# Fitting a nanobody to a DUF86 protein

A surface that mixes hydrocarbon with charge sets a binder two tasks: covering the nonpolar side chains closely, and finding partners for the polar groups it takes away from water. The largely helical site considered here, on a DUF86 domain-containing protein from the DPANN group, is such a surface. The binder is a nanobody of 120 residues. All structures and effects on binding described here are computed predictions, not measurements.

The target sequence is: MQRKSSLFLSDILSSIDKIKTYTKDLTFNDFISSELHIDAVTRNFEIIGEAVSYLPKELIKTYSHIPWRTIKDLRNTVIHQYWKVDYEIEWEIIQNKLDELEEQIKEIIELEKKK

The starting nanobody is: QVQLQESGGGLVQAGGSLRLSCAASGRTSDLFIMAWFRQTPGKEREFVAAIQWKDGKPLYADSVKGRLTISRGNAKNTVSLQMNVLKPDDTAVYYCAAILLGFFSPSYYWGQGTQVTVSS

Computed backbone of the complex, before any changes:
């Protein structure tokens, strides 16, 4: 694995950790009432998407079970909706789906070290 | 894919009631939310109510809270919207939506809509 790829994978993990930290003590109502938290979470989804865009095609192909395109566009998937129900979807992703991504990225980092 | 079939629309006097129903069929294993939206001509589609499929928790737009009730129906993958104390401003095409949530991939599926008309 090239040194640049390791940095981008680490950026994904760092941004996941920031999102989890920013939201860990919030209720759903706390989150949707706070432009500060919404903006901070949105920025970190953008950072994740940017980091995915720099990953080498070979790495993407090797780990094709991960929905890289969806993750790259994650901000667009969850943030451009203007309805209250869209925040329920975003909240579900934050609360229940980011752990899955985090585990998968950590696994990639470990597997690539052994090459 | 998911197909949605709405029923129950029609003409009603102000203060009256209607019950809308929607059934989802097809590939529904990732069904996360069923919802109702509405649209009047020349305006953006607006959220009305949703129900989380797993636990049945409802969510309402502020404009309809207390008058409209969303619930899971008796039939498989069916949602109902009980509409009480209807006002002329409730006149719209009502759309059923199913929201599936896979791994990071929310997908909206829409019905054809059913007209609700509330006369003065």
């Amino acid at each position: 694995m090239q040194r640049k790829s390791s940095l981008f994978l680490s950026d994904i993990l760092s941004s996941i950790d920031k999102i989890k930290t920013y939201t860990k003590d919030l209720t759903f109502n706390d989150f949707i009432s706070s432009e500060l938290h919404i903006d901070a979470v949105t920025r970190n989804f953008e950072i994740i998407g940017e980091a995915v865009s720099y990953l080498p095609k070979e790495l993407i192909k090797t780990y094709s079970h991960i929905p890289w395109r969806t993750i790259k566009d994650l901000r667009n998937t969850v943030i451009h909706q203007y309805w209250k129900v869209d925040y329920e979807i975003e909240w579900e992703i934050i609360q229940n789906k980011l752990d899955e991504l985090e585990e998968q990225i950590k696994e990639i980092i470990e597997l690539e070290k052994k090459k | 894919q998911v197909q949605l079939q709405e029923s129950g629309g029609g003409l009603v006097q102000a203060g009256g009631s209607l019950r809308l129903s929607c059934a989802a069929s097809g590939r529904t294993s990732d069904l996360f939310i069923m919802a109702w939206f509405r649209q009047t001509p020349g305006k953006e589609r607006e959220f009305v109510a949703a129900i989380q499929w797993k636990d049945g928790k409802p969510l309402y737009a502020d404009s309809v809270k207390g008058r409209l009730t969303i619930s899971r129906g008796n039939a498989k993958n069916t949602v109902s919207l009980q509409m009480n104390v209807l006002k002329p401003d409730d006149t719209a095409v009502y759309y059923c939506a199913a929201i599936l949530l896979g791994f990071f991939s929310p997908s909206y599926y829409w019905g054809q809509g059913t007209q609700v008309t509330v006369s003065s």

Residues are numbered sequentially along each chain, without an antibody numbering scheme. At the outset, the nanobody's CDR3 loop lies against the target's I71, L74, I89 and I93, while CDR1, CDR2 and the framework meet the stretch from W83 to E92. Each design makes substitutions in the running best, initially the starting nanobody, and is compared with it.

## CDR3 and the neighboring loops

The first design, F103V in CDR3, leaves predicted affinity essentially unchanged. The phenylalanine rests against the target's P67 and E100. Valine keeps P67, loses E100 and forms a backbone hydrogen bond with the target's K97. A ring appears dispensable here, but removing it brings no advantage, so the starting nanobody remains the running best.

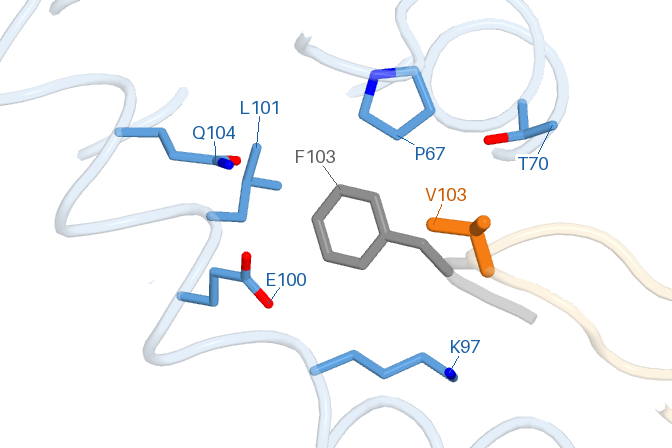
F103V near the target's P67, K97 and E100, with the old side chain in gray, the new one in orange and target residues in blue. Throughout, dashed lines are the polar contacts of just the one model drawn; only those that persist from model to model count as bonds in the text.

Combining A50I in CDR2 with S105I and Y108F in CDR3 gives a design that is predicted to bind worse. The new isoleucines at 50 and 105 reach the target's E88 and T70, respectively, where the smaller residues made little contact. Phenylalanine at 108, however, lacks the hydroxyl to keep tyrosine's hydrogen bond with the target's D86, and the binder's R45 loses its backbone hydrogen bond to W83. These polar losses may outweigh the added packing, and the design is set aside.

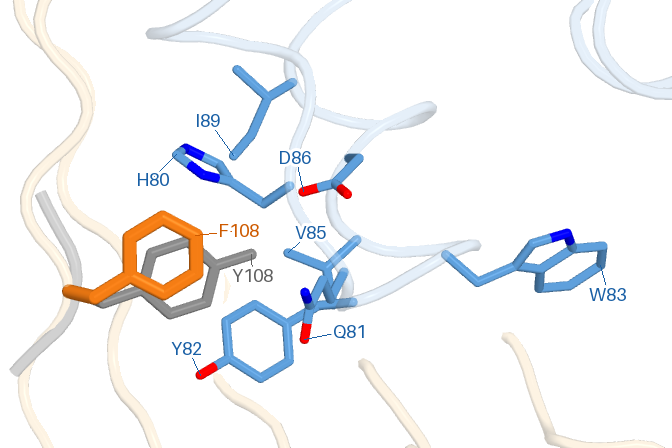
Y108F among the target's Y82, W83, V85, D86 and I89.

With L101E and F104S, both in CDR3, predicted affinity falls sharply. The binder's L101 had rested against the target's E92, and F104 had sat among the target's I71, L74, I93, K97, L98 and L101. The variant cannot be placed reliably on the target, so its contacts are unknown. Setting one carboxylate beside another and stripping a ring from a nonpolar pocket are both plausible causes.

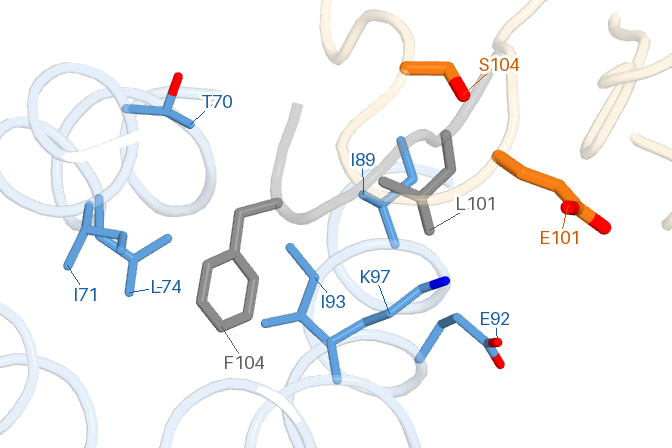
F104S and L101E laid onto the earlier design's pose, with the target's I71, L74, E92 and I93.

F32Y, in CDR1, is expected to make a much weaker binder. The original ring lies against the target's I89 and E92, and the variant has no dependable binding geometry. Since only a hydroxyl is added, the position may have little tolerance for a polar group at the ring's tip.

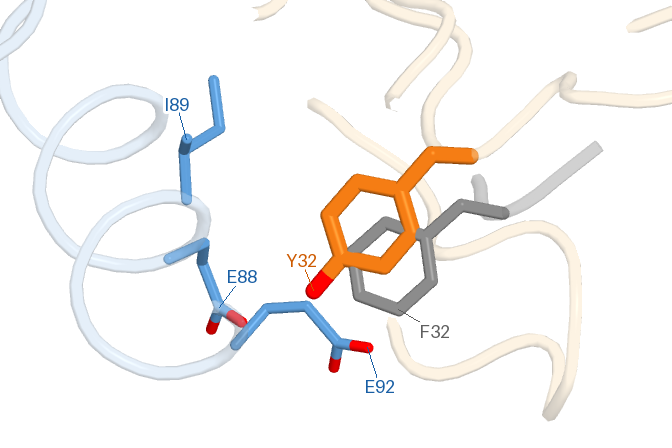
F32Y beside the target's E88, I89 and E92.

Predicted binding is stronger with G102R in CDR3. Glycine only grazes the target's K97 and arginine only grazes T70, so direct contacts do not explain the gain. Nearby, the binder's F104 picks up the target's P67 and S105 settles against T70, while F103 leaves E100. Replacing a flexible glycine may alter how the loop sits. This design becomes the running best, and R102 is carried forward.

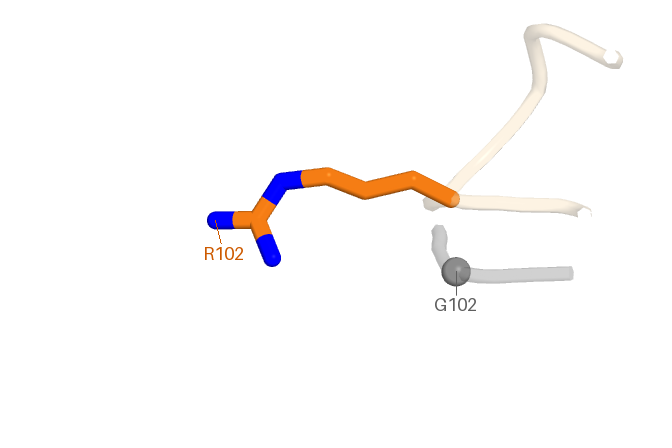
G102R, with no target residue close enough to be drawn.

The next design carries I99V, L101E and F104H in CDR3 and is predicted to bind far worse. No trustworthy complex emerges. Valine shortens a side chain that touched the target's I89, glutamate again replaces the leucine beside the target's E92, and histidine brings polar nitrogens to the pocket around I71, L74 and I93. L101E has again accompanied a polar residue at 104, so their effects cannot be separated.

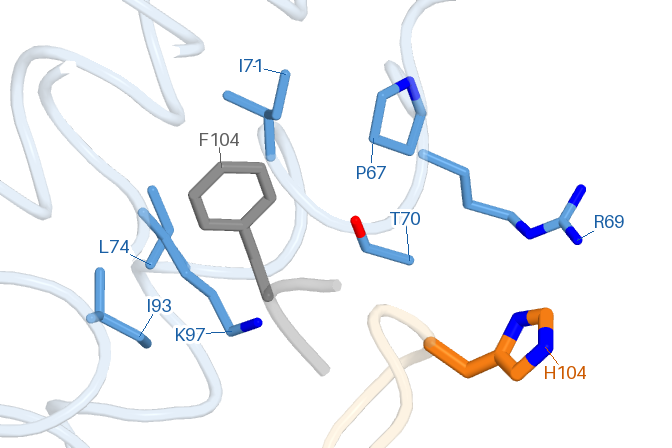
F104H laid onto the earlier design's pose, surrounded by the target's P67, T70, I71, L74 and I93.

## The contacts around target residues 82 to 89

L59Y, in CDR2, lowers predicted affinity. Leucine fits against the target's F28, K84 and E88, whereas tyrosine keeps F28 and E88 but loses K84. The framework shifts too, with the binder's F37 exchanging the target's W83 for Y82. The larger, flat side chain may disturb the way this face of the nanobody sits, and leucine is retained.

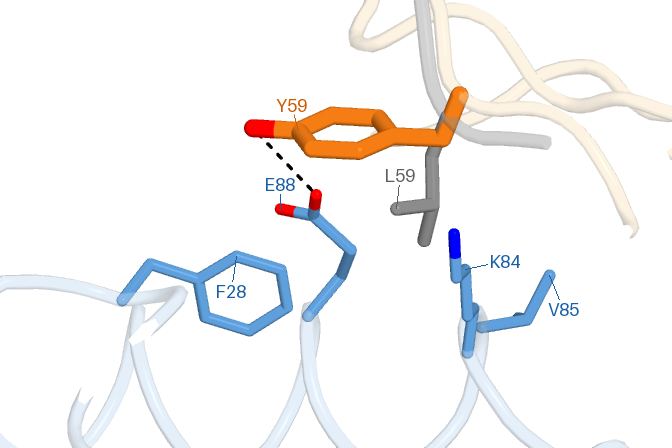
L59Y next to the target's F28, K84, V85 and E88.

When I99F, F103V and Y108F are made together in CDR3, predicted binding is much weaker. The model is too uncertain to show new contacts. Previously, the binder's I99 and Y108 both touched the target's I89, Y108 hydrogen-bonded to D86, and F103 covered P67 and T70. F103V and Y108F have each appeared in a design that still docked, which makes crowding by the new ring at 99 a reasonable but unproven suspect.

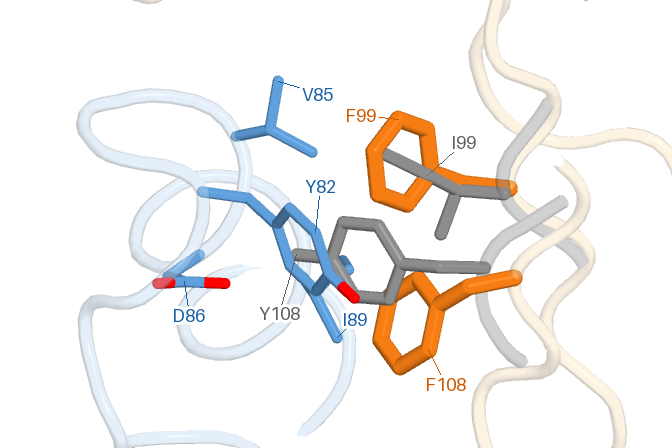
Y108F and I99F with the target's Y82, V85, D86 and I89.

## CDR3 and CDR1 against the helices

A design with L101E, F103K and S105L in CDR3 is expected to be a far weaker binder, and its position on the target is unresolved. Charges replace the nonpolar side chains that met the target's E92 and P67, and a bulky leucine replaces the serine against T70. This time L101E appears with the binder's F104 intact. That is consistent with repulsion from the target's E92, though the other substitutions could also be responsible.

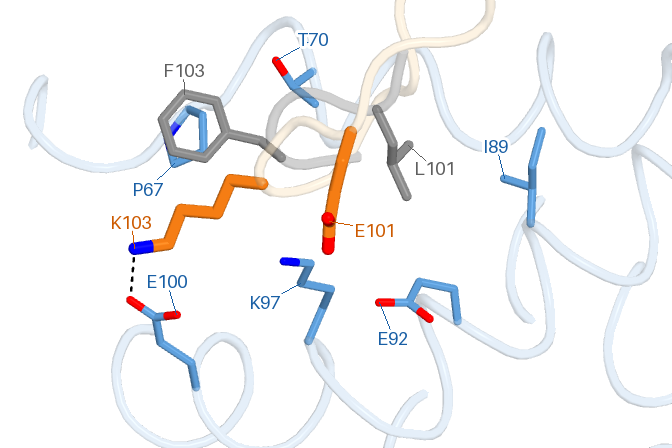
F103K and L101E near the target's P67, T70, E92, K97 and E100.

Predicted affinity also drops steeply with F103N and P106E in CDR3. Asparagine replaces the ring against the target's P67 and T70, and glutamate replaces a proline nestled against T77 and I89. No convincing complex is found. Proline both restricts the backbone and offers a small nonpolar surface, so losing it could loosen the loop while bringing charge to a hydrophobic contact. Its share of the effect is not isolated.

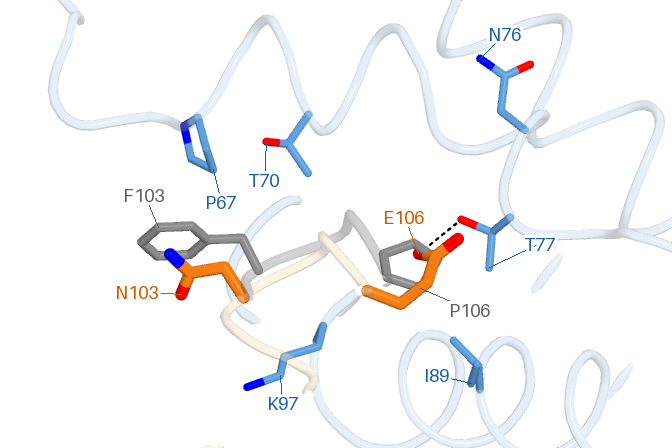
P106E and F103N with the target's P67, T70, T77 and I89.

F32L in CDR1, paired with F103Y in CDR3, is predicted to bind about as well as the running best. Leucine preserves the contacts with the target's I89 and E92, giving up E88. Tyrosine covers the target's P67 and T70 just as phenylalanine did, with no hydrogen bond from its hydroxyl. Both substitutions look tolerable, but the design is not carried forward.

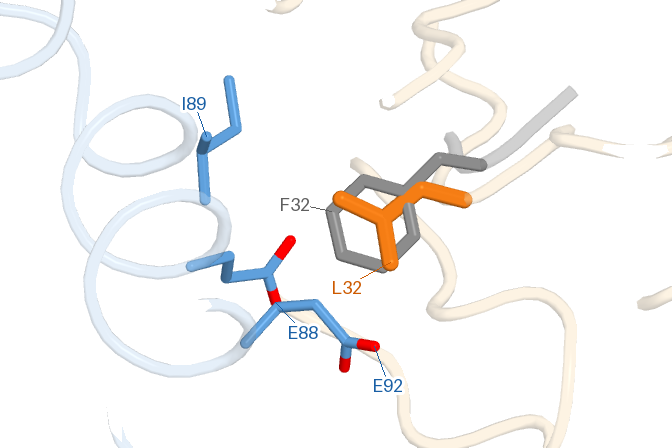
F32L alongside the target's E88, I89 and E92.

With K57R in CDR2 and F103Y and F104L in CDR3, predicted affinity rises. Lysine at 57 had no lasting partner, while arginine forms a salt bridge with the target's E88. Leucine at 104 gives up several of the ring's contacts but still sits among the target's I71, L74, I93 and K97. Tyrosine at 103 keeps P67, extends over the target's K97, E100 and Q104, and hydrogen-bonds to Q104 and the backbone of the target's L101. The binder's S105 also gains a hydrogen bond to T70.

Tyrosine made neither of its hydrogen bonds in the preceding design, so the smaller neighbor at 104 may let it settle differently. The credit belongs to the three substitutions together, and all enter the running best.

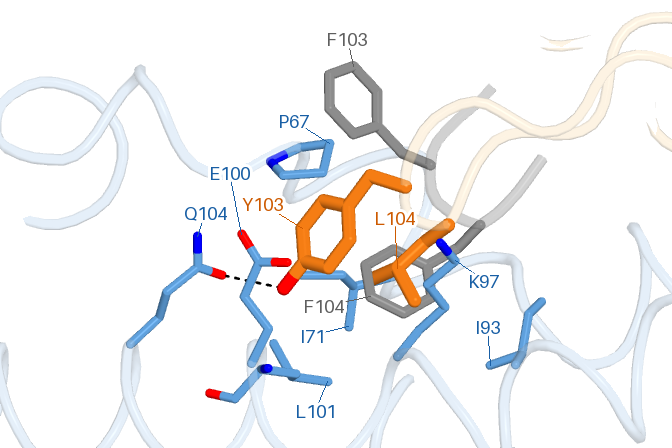
F104L and F103Y against the target's P67, I71, I93, K97, L101 and Q104.

## The CDR3 flanks near D86 and E92

L101Y is predicted to bind much worse. The tyrosine keeps leucine's contact with the target's E92 and adds I89, but there are losses elsewhere. The binder's F32 leaves the target's E88, and Y103 loses both K97 and its hydrogen bond to the target's backbone. A side chain of different shape at 101 seems to displace its neighbors, so leucine stays.

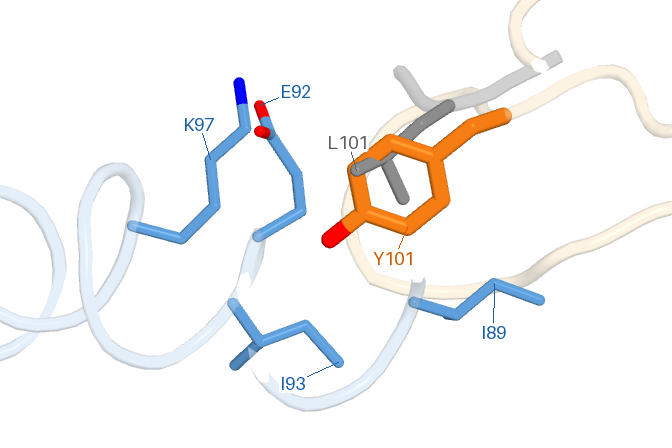
L101Y near the target's I89, E92, I93 and K97.

The combination of L101I, S105T and Y108L also makes predicted binding far weaker. Threonine preserves serine's hydrogen bond to the target's T70. Isoleucine, like tyrosine at 101, adds the target's I89, and the binder's Y103 suffers the same losses. Leucine at 108 touches the target's W83 but abandons Y82, I89 and the hydrogen bond to D86. The changes at 101 and 108 are therefore the likelier causes.

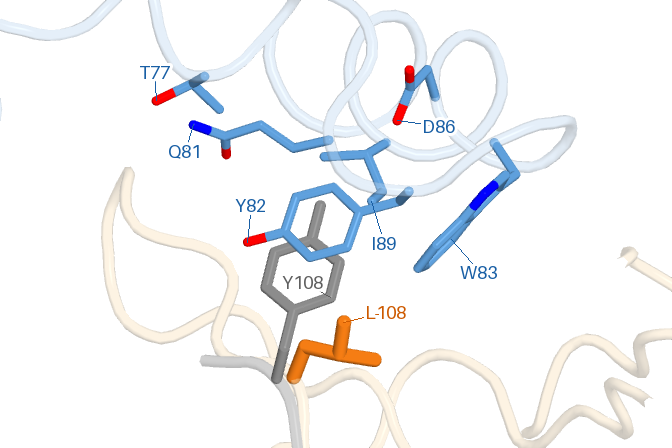
Y108L amid the target's Y82, W83, D86 and I89.

Pairing L101I with Y108F is expected to give a weaker binder. Isoleucine again touches the target's I89 and E92 while the binder's Y103 loses K97. Phenylalanine lies against the target's V85 and I89 but leaves D86 without its hydrogen bond, and the framework residues F47 and Y60 lose their hold on the target's K84. Even substitutions that look conservative can shift distant parts of an interface. Neither is kept.

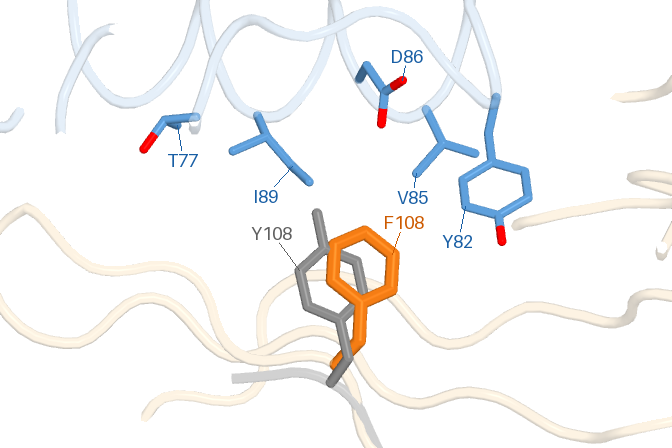
Y108F beside the target's Y82, V85, D86 and I89.

Q52N in CDR2 with Y108R in CDR3 is predicted to bind better. The shorter asparagine loses glutamine's hydrogen bond to the target's E88. Arginine gives up tyrosine's packing with the target's Y82 and I89, but turns the D86 hydrogen bond into a salt bridge, hydrogen-bonds to the backbone of T77 and V78, and rests against H80. The binder's K54 also pairs with the target's E92, and R57 reaches F28. Arginine's ability to donate hydrogen bonds in several directions is a likely explanation, although Q52N may contribute. Both substitutions join the running best.

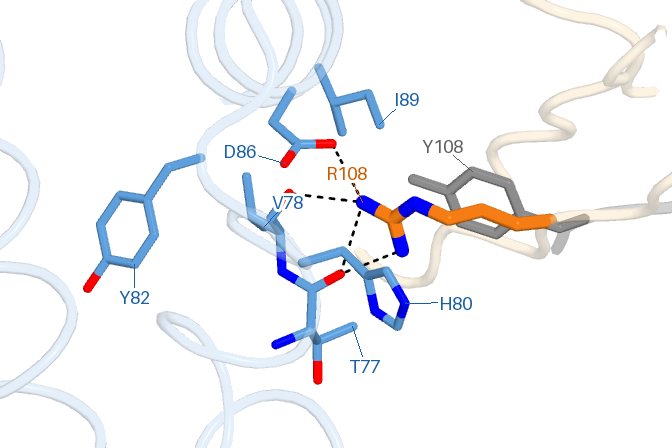
Y108R with the target's T77, V78, H80 and D86.

When F32Y is tried in this background, predicted affinity falls. Tyrosine hydrogen-bonds to the target's E92 but loses phenylalanine's contacts with E88 and I89. The binder's R57 also slips from the target's F28, and L104 from I93. The hydroxyl apparently finds a partner at the expense of nonpolar packing, in keeping with the earlier, larger loss from this substitution. Phenylalanine is retained.

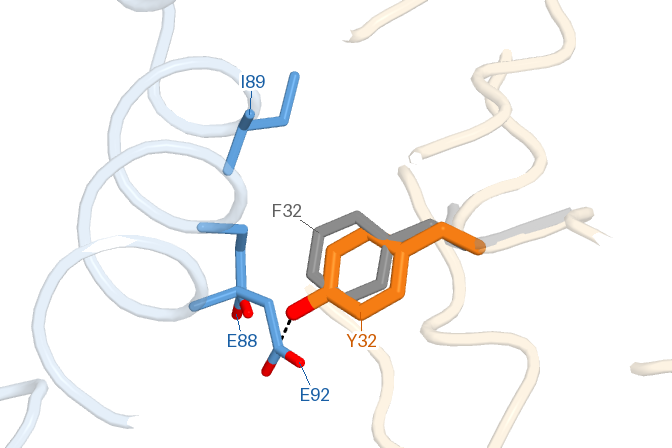
F32Y facing the target's E88, I89 and E92.

## The whole interface

The best design overall carries Q52N, K57R, G102R, F103Y, F104L and Y108R. It is predicted to bind far better than the starting nanobody, and its interface is modelled with confidence.

Its sequence is: QVQLQESGGGLVQAGGSLRLSCAASGRTSDLFIMAWFRQTPGKEREFVAAINWKDGRPLYADSVKGRLTISRGNAKNTVSLQMNVLKPDDTAVYYCAAILLRYLSPSRYWGQGTQVTVSS

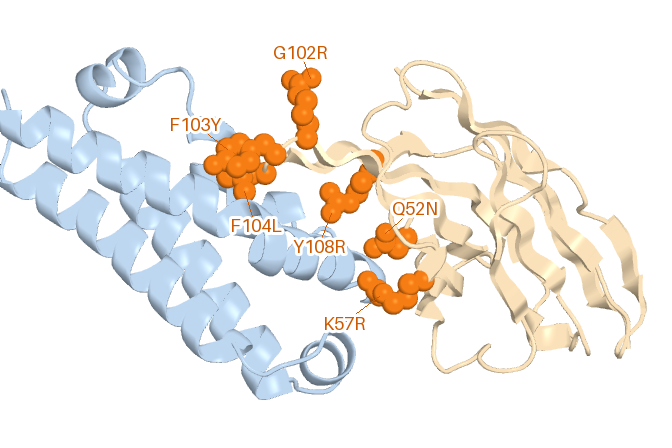
The final complex, with the target in pale blue, the binder in pale orange and the side chains that differ from the start as orange spheres.

The predictions favor a nonpolar center of closely matched shapes. The binder's F32, I99 and P106 surround the target's I89, and L104 sits against I71 and I93. Leucine is preferred at 59, and at 101 to every alternative tried, although only tyrosine was tested there alone. The framework's F37, F47 and W110 cover the target's W83, while Y60 and D62 hold K84.

Around that center, the predictions favor polar side chains with definite partners. The binder's R108 pairs with the target's D86 and nearby backbone, R57 with E88, and K54 with E92. Y103 reaches the target's Q104 and backbone, and S105 bonds to T70. Arginine is also favored at 102, for reasons its contacts leave unclear.

Tyrosine at binder positions 32, 59 or 101 is disfavored. On the less direct evidence of combined substitutions, so are glutamate at 101 or 106, a ring at 99, a polar residue at 104, and any residue at 108 that cannot hydrogen-bond to the target's D86.